How do you fill a cleft that offers exposed backbone, a cluster of histidines beside a glutamate, and walls studded with aromatic rings? A binder has to satisfy polar groups and cover greasy ones within a few residues of each other. That is the problem posed by our target, the peptidase M12A domain of mouse bone morphogenetic protein 1.

Here is the target: AATSRPERVWPDGVIPFVIGGNFTGSQRAVFRQAMRHWEKHTCVTFLERTDEDSYIVFTYRPCGCCSYVGRRGGGPQAISIGKNCDKFGIVVHELGHVIGFWHEHTRPDRDRHVSIVRENIQPGQEYNFLKMEVQEVESLGETYDFDSIMHYARNTFSRGIFLDTIVPKYEVNGVKPSIGQRTRLSKGDIAQARKLYKCP

And here is our starting minibinder, 65 residues long: MKEVVEKLLEEGFELKSFAQEDDGKTIIITAVLEKDDEGALVMEVFYDKDEEESAEELFDFLQNL

This is the structural model for those sequences.
Amino acid sequence: AATSRPERVWPDGVIPFVIGGNFTGSQRAVFRQAMRHWEKHTCVTFLERTDEDSYIVFTYRPCGCCSYVGRRGGGPQAISIGKNCDKFGIVVHELGHVIGFWHEHTRPDRDRHVSIVRENIQPGQEYNFLKMEVQEVESLGETYDFDSIMHYARNTFSRGIFLDTIVPKYEVNGVKPSIGQRTRLSKGDIAQARKLYKCP
Amino acid sequence: MKEVVEKLLEEGFELKSFAQEDDGKTIIITAVLEKDDEGALVMEVFYDKDEEESAEELFDFLQNL
Repeated sequence: AATSRPERVWPDGVIPFVIGGNFTGSQRAVFRQAMRHWEKHTCVTFLERTDEDSYIVFTYRPCGCCSYVGRRGGGPQAISIGKNCDKFGIVVHELGHVIGFWHEHTRPDRDRHVSIVRENIQPGQEYNFLKMEVQEVESLGETYDFDSIMHYARNTFSRGIFLDTIVPKYEVNGVKPSIGQRTRLSKGDIAQARKLYKCP
Repeated sequence: MKEVVEKLLEEGFELKSFAQEDDGKTIIITAVLEKDDEGALVMEVFYDKDEEESAEELFDFLQNL
């Protein structure tokens, strides 16, 4: 689900970057492969920073990933990569936040597409399924994307690992769709990014 | 990770939402923090199955803010 704030969109689709220290050569290669994946399918371009004021910094953190949604502006912004989140698909996901995407299930229209199984939610956590306000998110005329790399997994806030809290409401091609993939950009991810950045 | 959240709160960010996912091998805690002029920050913290106590500790901390 794309940001609705024009100031959060990177000018001309160019995102200057720095890769910080404390990464292996293998990790650096994954970051570059993830950036190339976005570039292959959209007009977003990642550029080694020289003197740009706003840019992303791949930063090592031992216990998690952290990204701003869209362009912060006025200086560097971290894209933190750490333990268990340095795989290709997860880095593509984090770059999705950098580009300006929220999680897909936060769309205002999500209730037409997924059911929230409240009895499987941990007590007191029901409000965490709140949708984004319309003014924060633009669908850009794109349909709800179960295959989005930005979609939550089926057991978010579950009382147990085998109890779903998010269930697709209908079948696609005769099968209930899977949610929560972290493999690659979906067709919907690509279409939304192209519209957000007005790619030719 | 409590320390990172505490630092962000000291800088003027506010916790807007948080979530937990558990796929049987990994517990993921997501927190969204916002500061009016600086935008929204999404934290996604990954815990292994044997780190469940650390995940609960972070979750409880977020819940009590």

None of these binders has been made or tested; structures and binding effects alike are predictions.

The binder's third strand pairs with the backbone of the target's Cys65, Ser67 and Val69, while its first strand runs past the target's Tyr152 and Phe157. We compare each variant with the reference, the best design so far, beginning with this one.

We begin with F18L/E38W/E44S, whose predicted effect on binding is unfavorable. In the reference, binder Phe18 rests on target Tyr127, Glu38 pairs with target Arg72, and Glu44 hydrogen-bonds to target His93 and His103. The variant has no reliable placement, so we cannot tell which change matters.

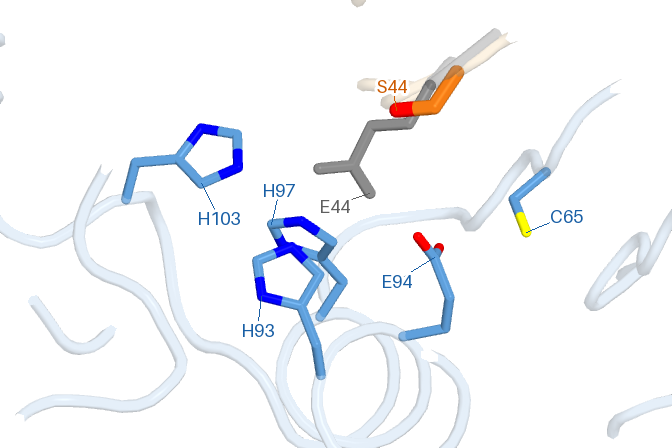
Here is E44S, old side chain gray and new orange, with target residues including His93, Glu94 and His103 in blue. Dashes in these pictures mark polar contacts in a single prediction; some don't hold up in repeat predictions, and the text doesn't count them.

For G39E/A40L/V42H, the model returns greatly impaired binding. Binder Gly39 only grazes target Arg8, but Ala40 and Val42 belong to the paired strand and lie against target Trp102 and His97. No dependable pose emerges; perhaps the larger side chains crowd that pairing.

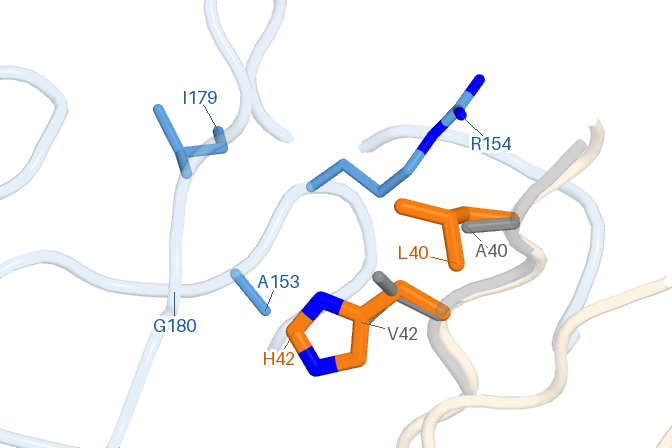
V42H/A40L appears with the old binder overlaid on the new pose, near target Ala153, Arg154, Ile179 and Gly180.

Against the reference, T30W/E38D/V42N ranks far lower for predicted binding. It puts a bulky ring where binder Thr30 meets target Tyr152, shortens the acid reaching target Arg72, and makes the contact with target His97 polar. Any of these could hurt, and the pose is too uncertain to say which.

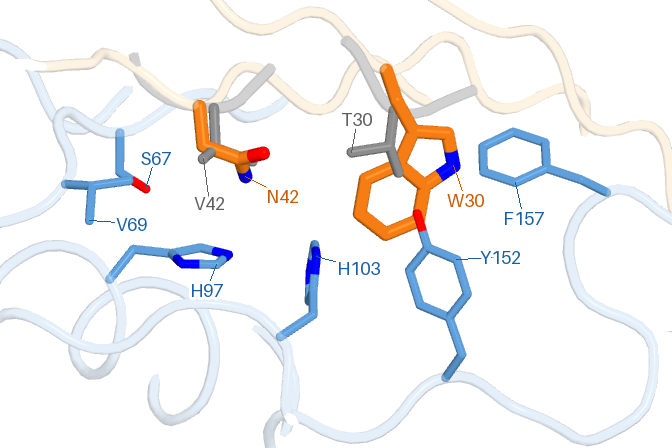
V42N/T30W is shown with target Ser67, His97, His103 and Tyr152.

F18Q/L41N/V42H is expected to bind much more weakly than the reference. Three hydrophobic side chains turn polar, including binder Leu41, which covers target Cys66, Ser67 and Tyr68. Lost hydrophobic contact is a plausible cause, though we have no trustworthy structure to check.

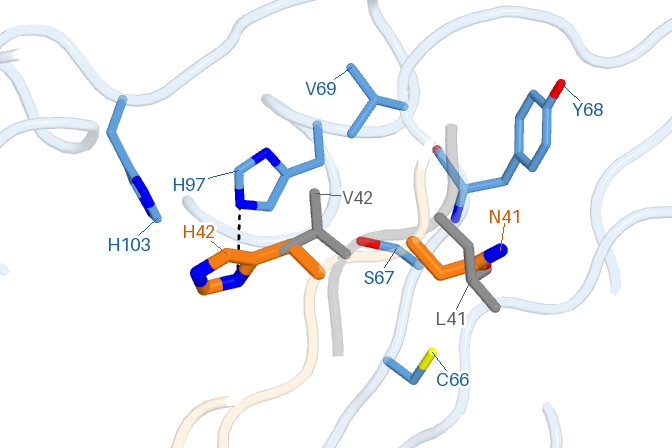
V42H/L41N is shown beside target Cys66, Ser67, Tyr68 and His97.

For S17E/Q20R/F59I, the computed binding outlook is strongly positive, and this becomes the reference. Where binder Ser17 hardly reaches target Asn128, Glu17 hydrogen-bonds to target His105 and Tyr152 and leans on Met132. Binder Arg20 keeps the backbone bond and packing with target Phe157, while Ile59 draws away from that ring and from target Gln125. The longer reach of a carboxylate to two donors is an attractive explanation, but the three mutations arrive together.

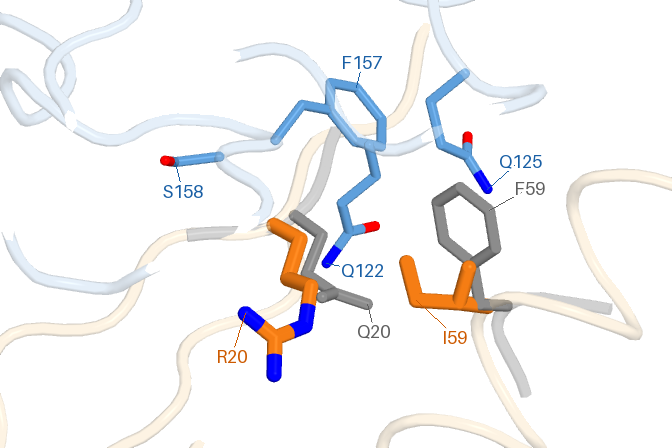
Q20R/F59I is shown with target Gln122, Gln125, Phe157 and Ser158.

E38D/E44H/F46I has essentially no predicted effect, so the reference stays. Binder Asp38 retains the salt bridge to target Arg72. His44 hydrogen-bonds to target Glu94, removing an encounter between two acids, while Ile46 loses touch with target Ile90. Gain and loss may cancel.

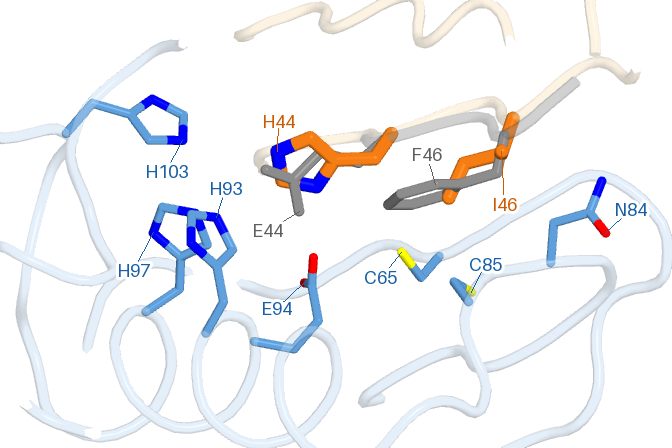
E44H/F46I sits among target Cys65, Asn84, Cys85 and Glu94.

With E44R/F46Y/D60N, modelled binding is about unchanged, and we keep the reference. Binder Arg44 forms a salt bridge with target Glu94, but Tyr46 gives up the contact with target Ile90 and the backbone bond to Asn84. Binder position 60 makes no lasting contact either way.

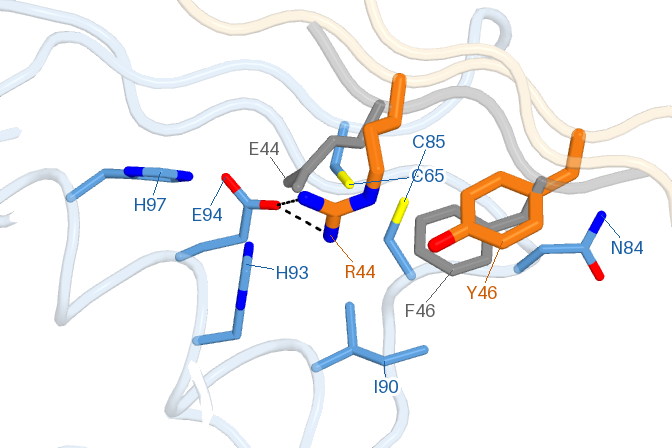
E44R/F46Y is shown with target Asn84, Ile90, His93 and Glu94.

Set beside the reference, E34M/D36E/E44R ranks lower for predicted binding. Binder Met34 settles against target Trp102 and Glu136, and Glu36 skims target Arg8. Arg44 again pairs with target Glu94, but also approaches the target's positive Arg182. Packing against target Ala153, Ser67 and Ile90 is lost elsewhere, yet the contacts identify no clear culprit.

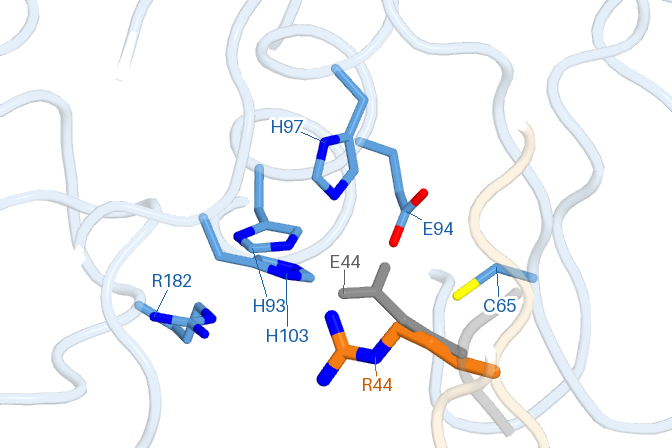
E44R is shown with target Cys65, His93, Glu94 and Arg182.

We expect A40I/V42T/Q63N to bind more weakly than the reference. The strand pairing survives, binder Ile40 adds packing on target Val69, and Thr42 adds hydrogen bonds to target Ser67. Binder position 63 trades bonds with target Gly124 and Gln125 for one with Asn128. Possibly the new bonds fail to repay the cost of taking a hydroxyl out of water.

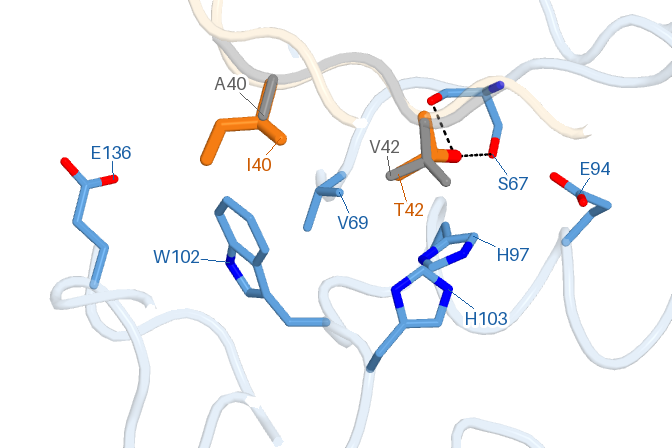
V42T/A40I lies alongside target Ser67, Val69, His97 and Trp102.

For E17N/T30I/V42Y, the predicted outlook is strongly negative, with no credible pose. The binder loses the carboxylate that reaches target His105 and Tyr152, and a large ring replaces the valine against target His97. Both seem likelier causes than the change at binder Thr30, now only marginally in contact.

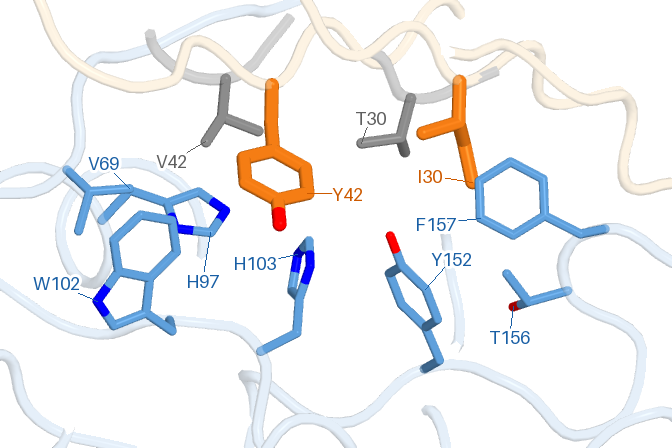
V42Y/T30I is shown with target His97, Trp102, His103 and Tyr152.

L8K/K16I/E44R has a favorable predicted effect and becomes the reference. Two previously idle binder positions join in: Lys8 hydrogen-bonds to target Tyr68, and Ile16 meets target Trp102. Arg44 pairs with target Glu94, still near Arg182. Since the same arginine also appears in a neutral and a losing variant, its company seems to matter.

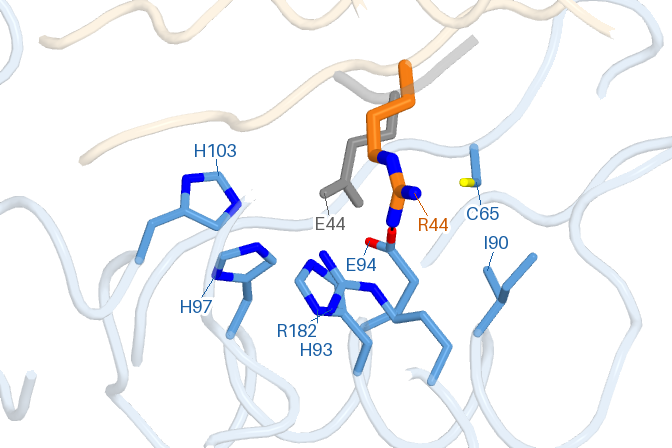
E44R is shown amid target Cys65, Ile90, Glu94 and Arg182.

For K8F/A40V/F46D, the model gives severely impaired binding and cannot settle on a placement. Binder position 8 loses its donor for target Tyr68, and position 40 grows beside target Val69 and Trp102. Asp46 puts a charge where a ring covered target Gly64, Cys65, Asn84 and Cys85, probably a poor exchange.

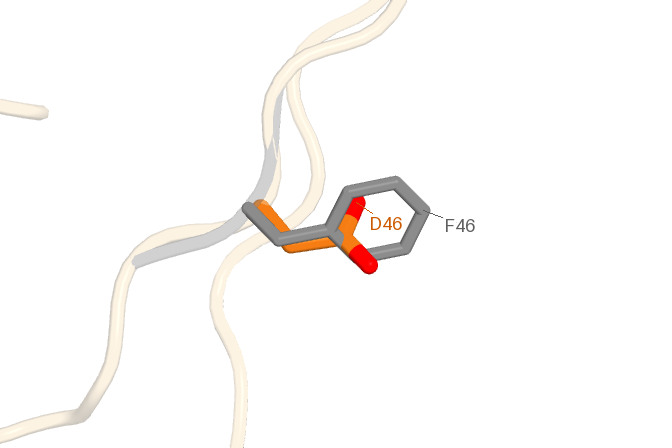
F46D appears with the old binder overlaid on the new pose, with no target residue near enough to draw.

Compared with the reference, E34M/D36E/V45I ranks higher for predicted binding, and we carry it forward. Binder Met34 packs against target Glu136, replacing a like-charge encounter. Position 36 also escapes that acid, though it surrenders its salt bridge to target Arg5. Ile45, like the valine, only brushes target Cys63 and Gly64. Relief of repulsion may explain the gain, but E34M/D36E also belongs to an earlier losing variant, so any benefit appears to depend on context.

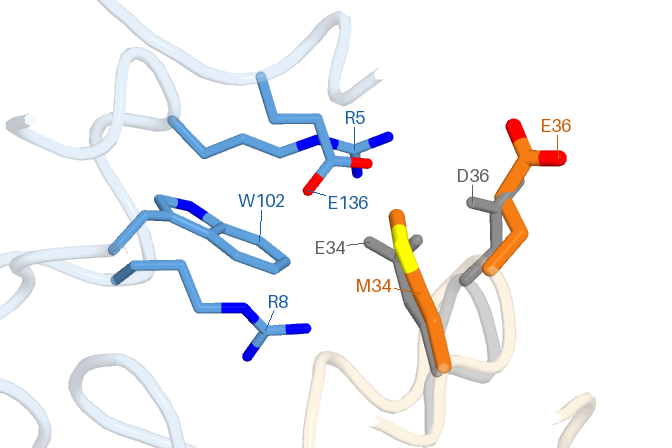
E34M/D36E is shown with target Arg5, Arg8, Trp102 and Glu136.

R20L/I45L/I59F is predicted to bind far more weakly than the reference. Binder Leu20 keeps its backbone bond to target Phe157, but binder positions 18, 20 and 59 all stop packing on that ring. Phe59 lies instead against target Gln122 and Gln125, and Leu45 reaches target Cys63. Uncovering Phe157 may outweigh those additions.

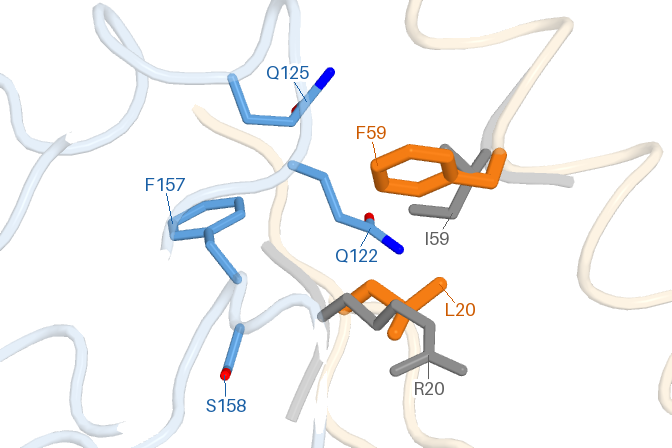
R20L/I59F is shown beside target Gln122, Gln125 and Phe157.

For E17L/D22V/R44F, the modelled outlook is sharply negative. Hydrocarbon side chains cannot reproduce binder Glu17's hydrogen bonds or Arg44's salt bridge with target Glu94. Binder Asp22, which touches target Asn155 and Ile161, changes too. Without a reliable pose, blaming lost polar contacts remains an inference.

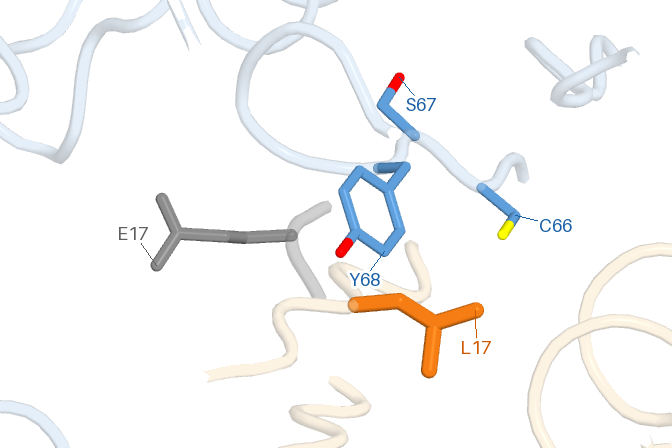
E17L appears with the old binder overlaid on the new pose, near target Cys66, Ser67 and Tyr68.

E17S/L41V/F46E has a strongly unfavorable predicted effect. Binder Ser17 touches target Leu130 but lacks the bonds to His105 and Tyr152. Val41 still meets target Tyr68, while Glu46 keeps target Asn84 and loses Cys85 and Ile90. The contacts point to positions 17 and 46 without separating them.

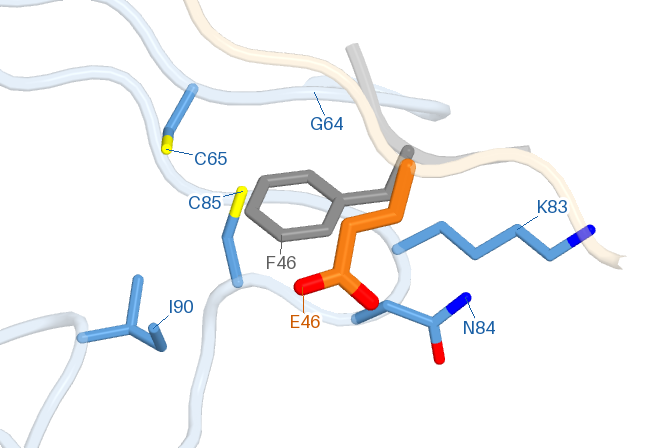
F46E is shown with target Lys83, Asn84, Cys85 and Ile90.

Our best design therefore combines S17E/Q20R/F59I, L8K/K16I/E44R and E34M/D36E/V45I. Its predicted binding is far better than that of the starting design, and its interface is modelled with moderate confidence.

Here is its sequence: MKEVVEKKLEEGFELIEFAREDDGKTIIITAVLMKEDEGALVMRIFYDKDEEESAEELIDFLQNL

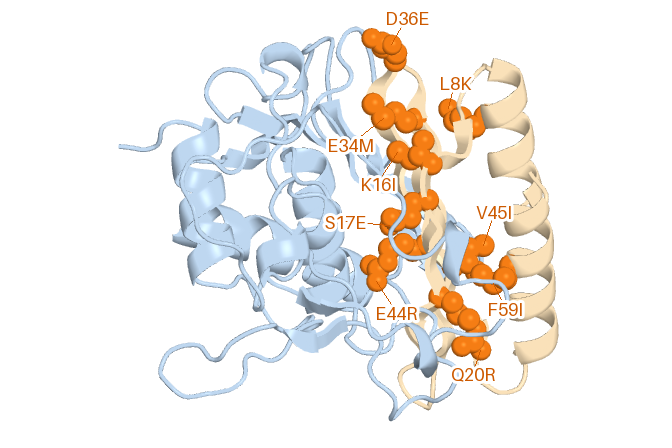
The whole final complex has the target in pale blue, the binder in pale orange, and side chains that differ from the start as orange spheres.

So what does this target want? Every mutation comes in a group, so we are reading patterns. The predictions favor a strand whose positions 40, 42 and 44 pair with the backbone of target Val69, Ser67 and Cys65. They favor alanine at 40 and valine at 42; every variant that enlarges the first, or makes the second polar or bulky, loses. At binder position 44, arginine complements target Glu94, although glutamate and histidine also appear workable. Position 46 suits a largely hydrophobic side chain by target Cys85, with phenylalanine also able to reach Ile90, and both variants placing an acid there fare badly.

Beyond that strand, the predictions favor binder Glu17 reaching target His105 and Tyr152, with Phe18, Arg20 and Ile59 gathered around target Phe157. Binder Lys8 by target Tyr68, and uncharged Ile16 and Met34 by target Met132 and Glu136, may add support. The moves to avoid are crowding the paired strand, putting an acid at 46, giving up the glutamate at 17, and uncovering the target's Phe157.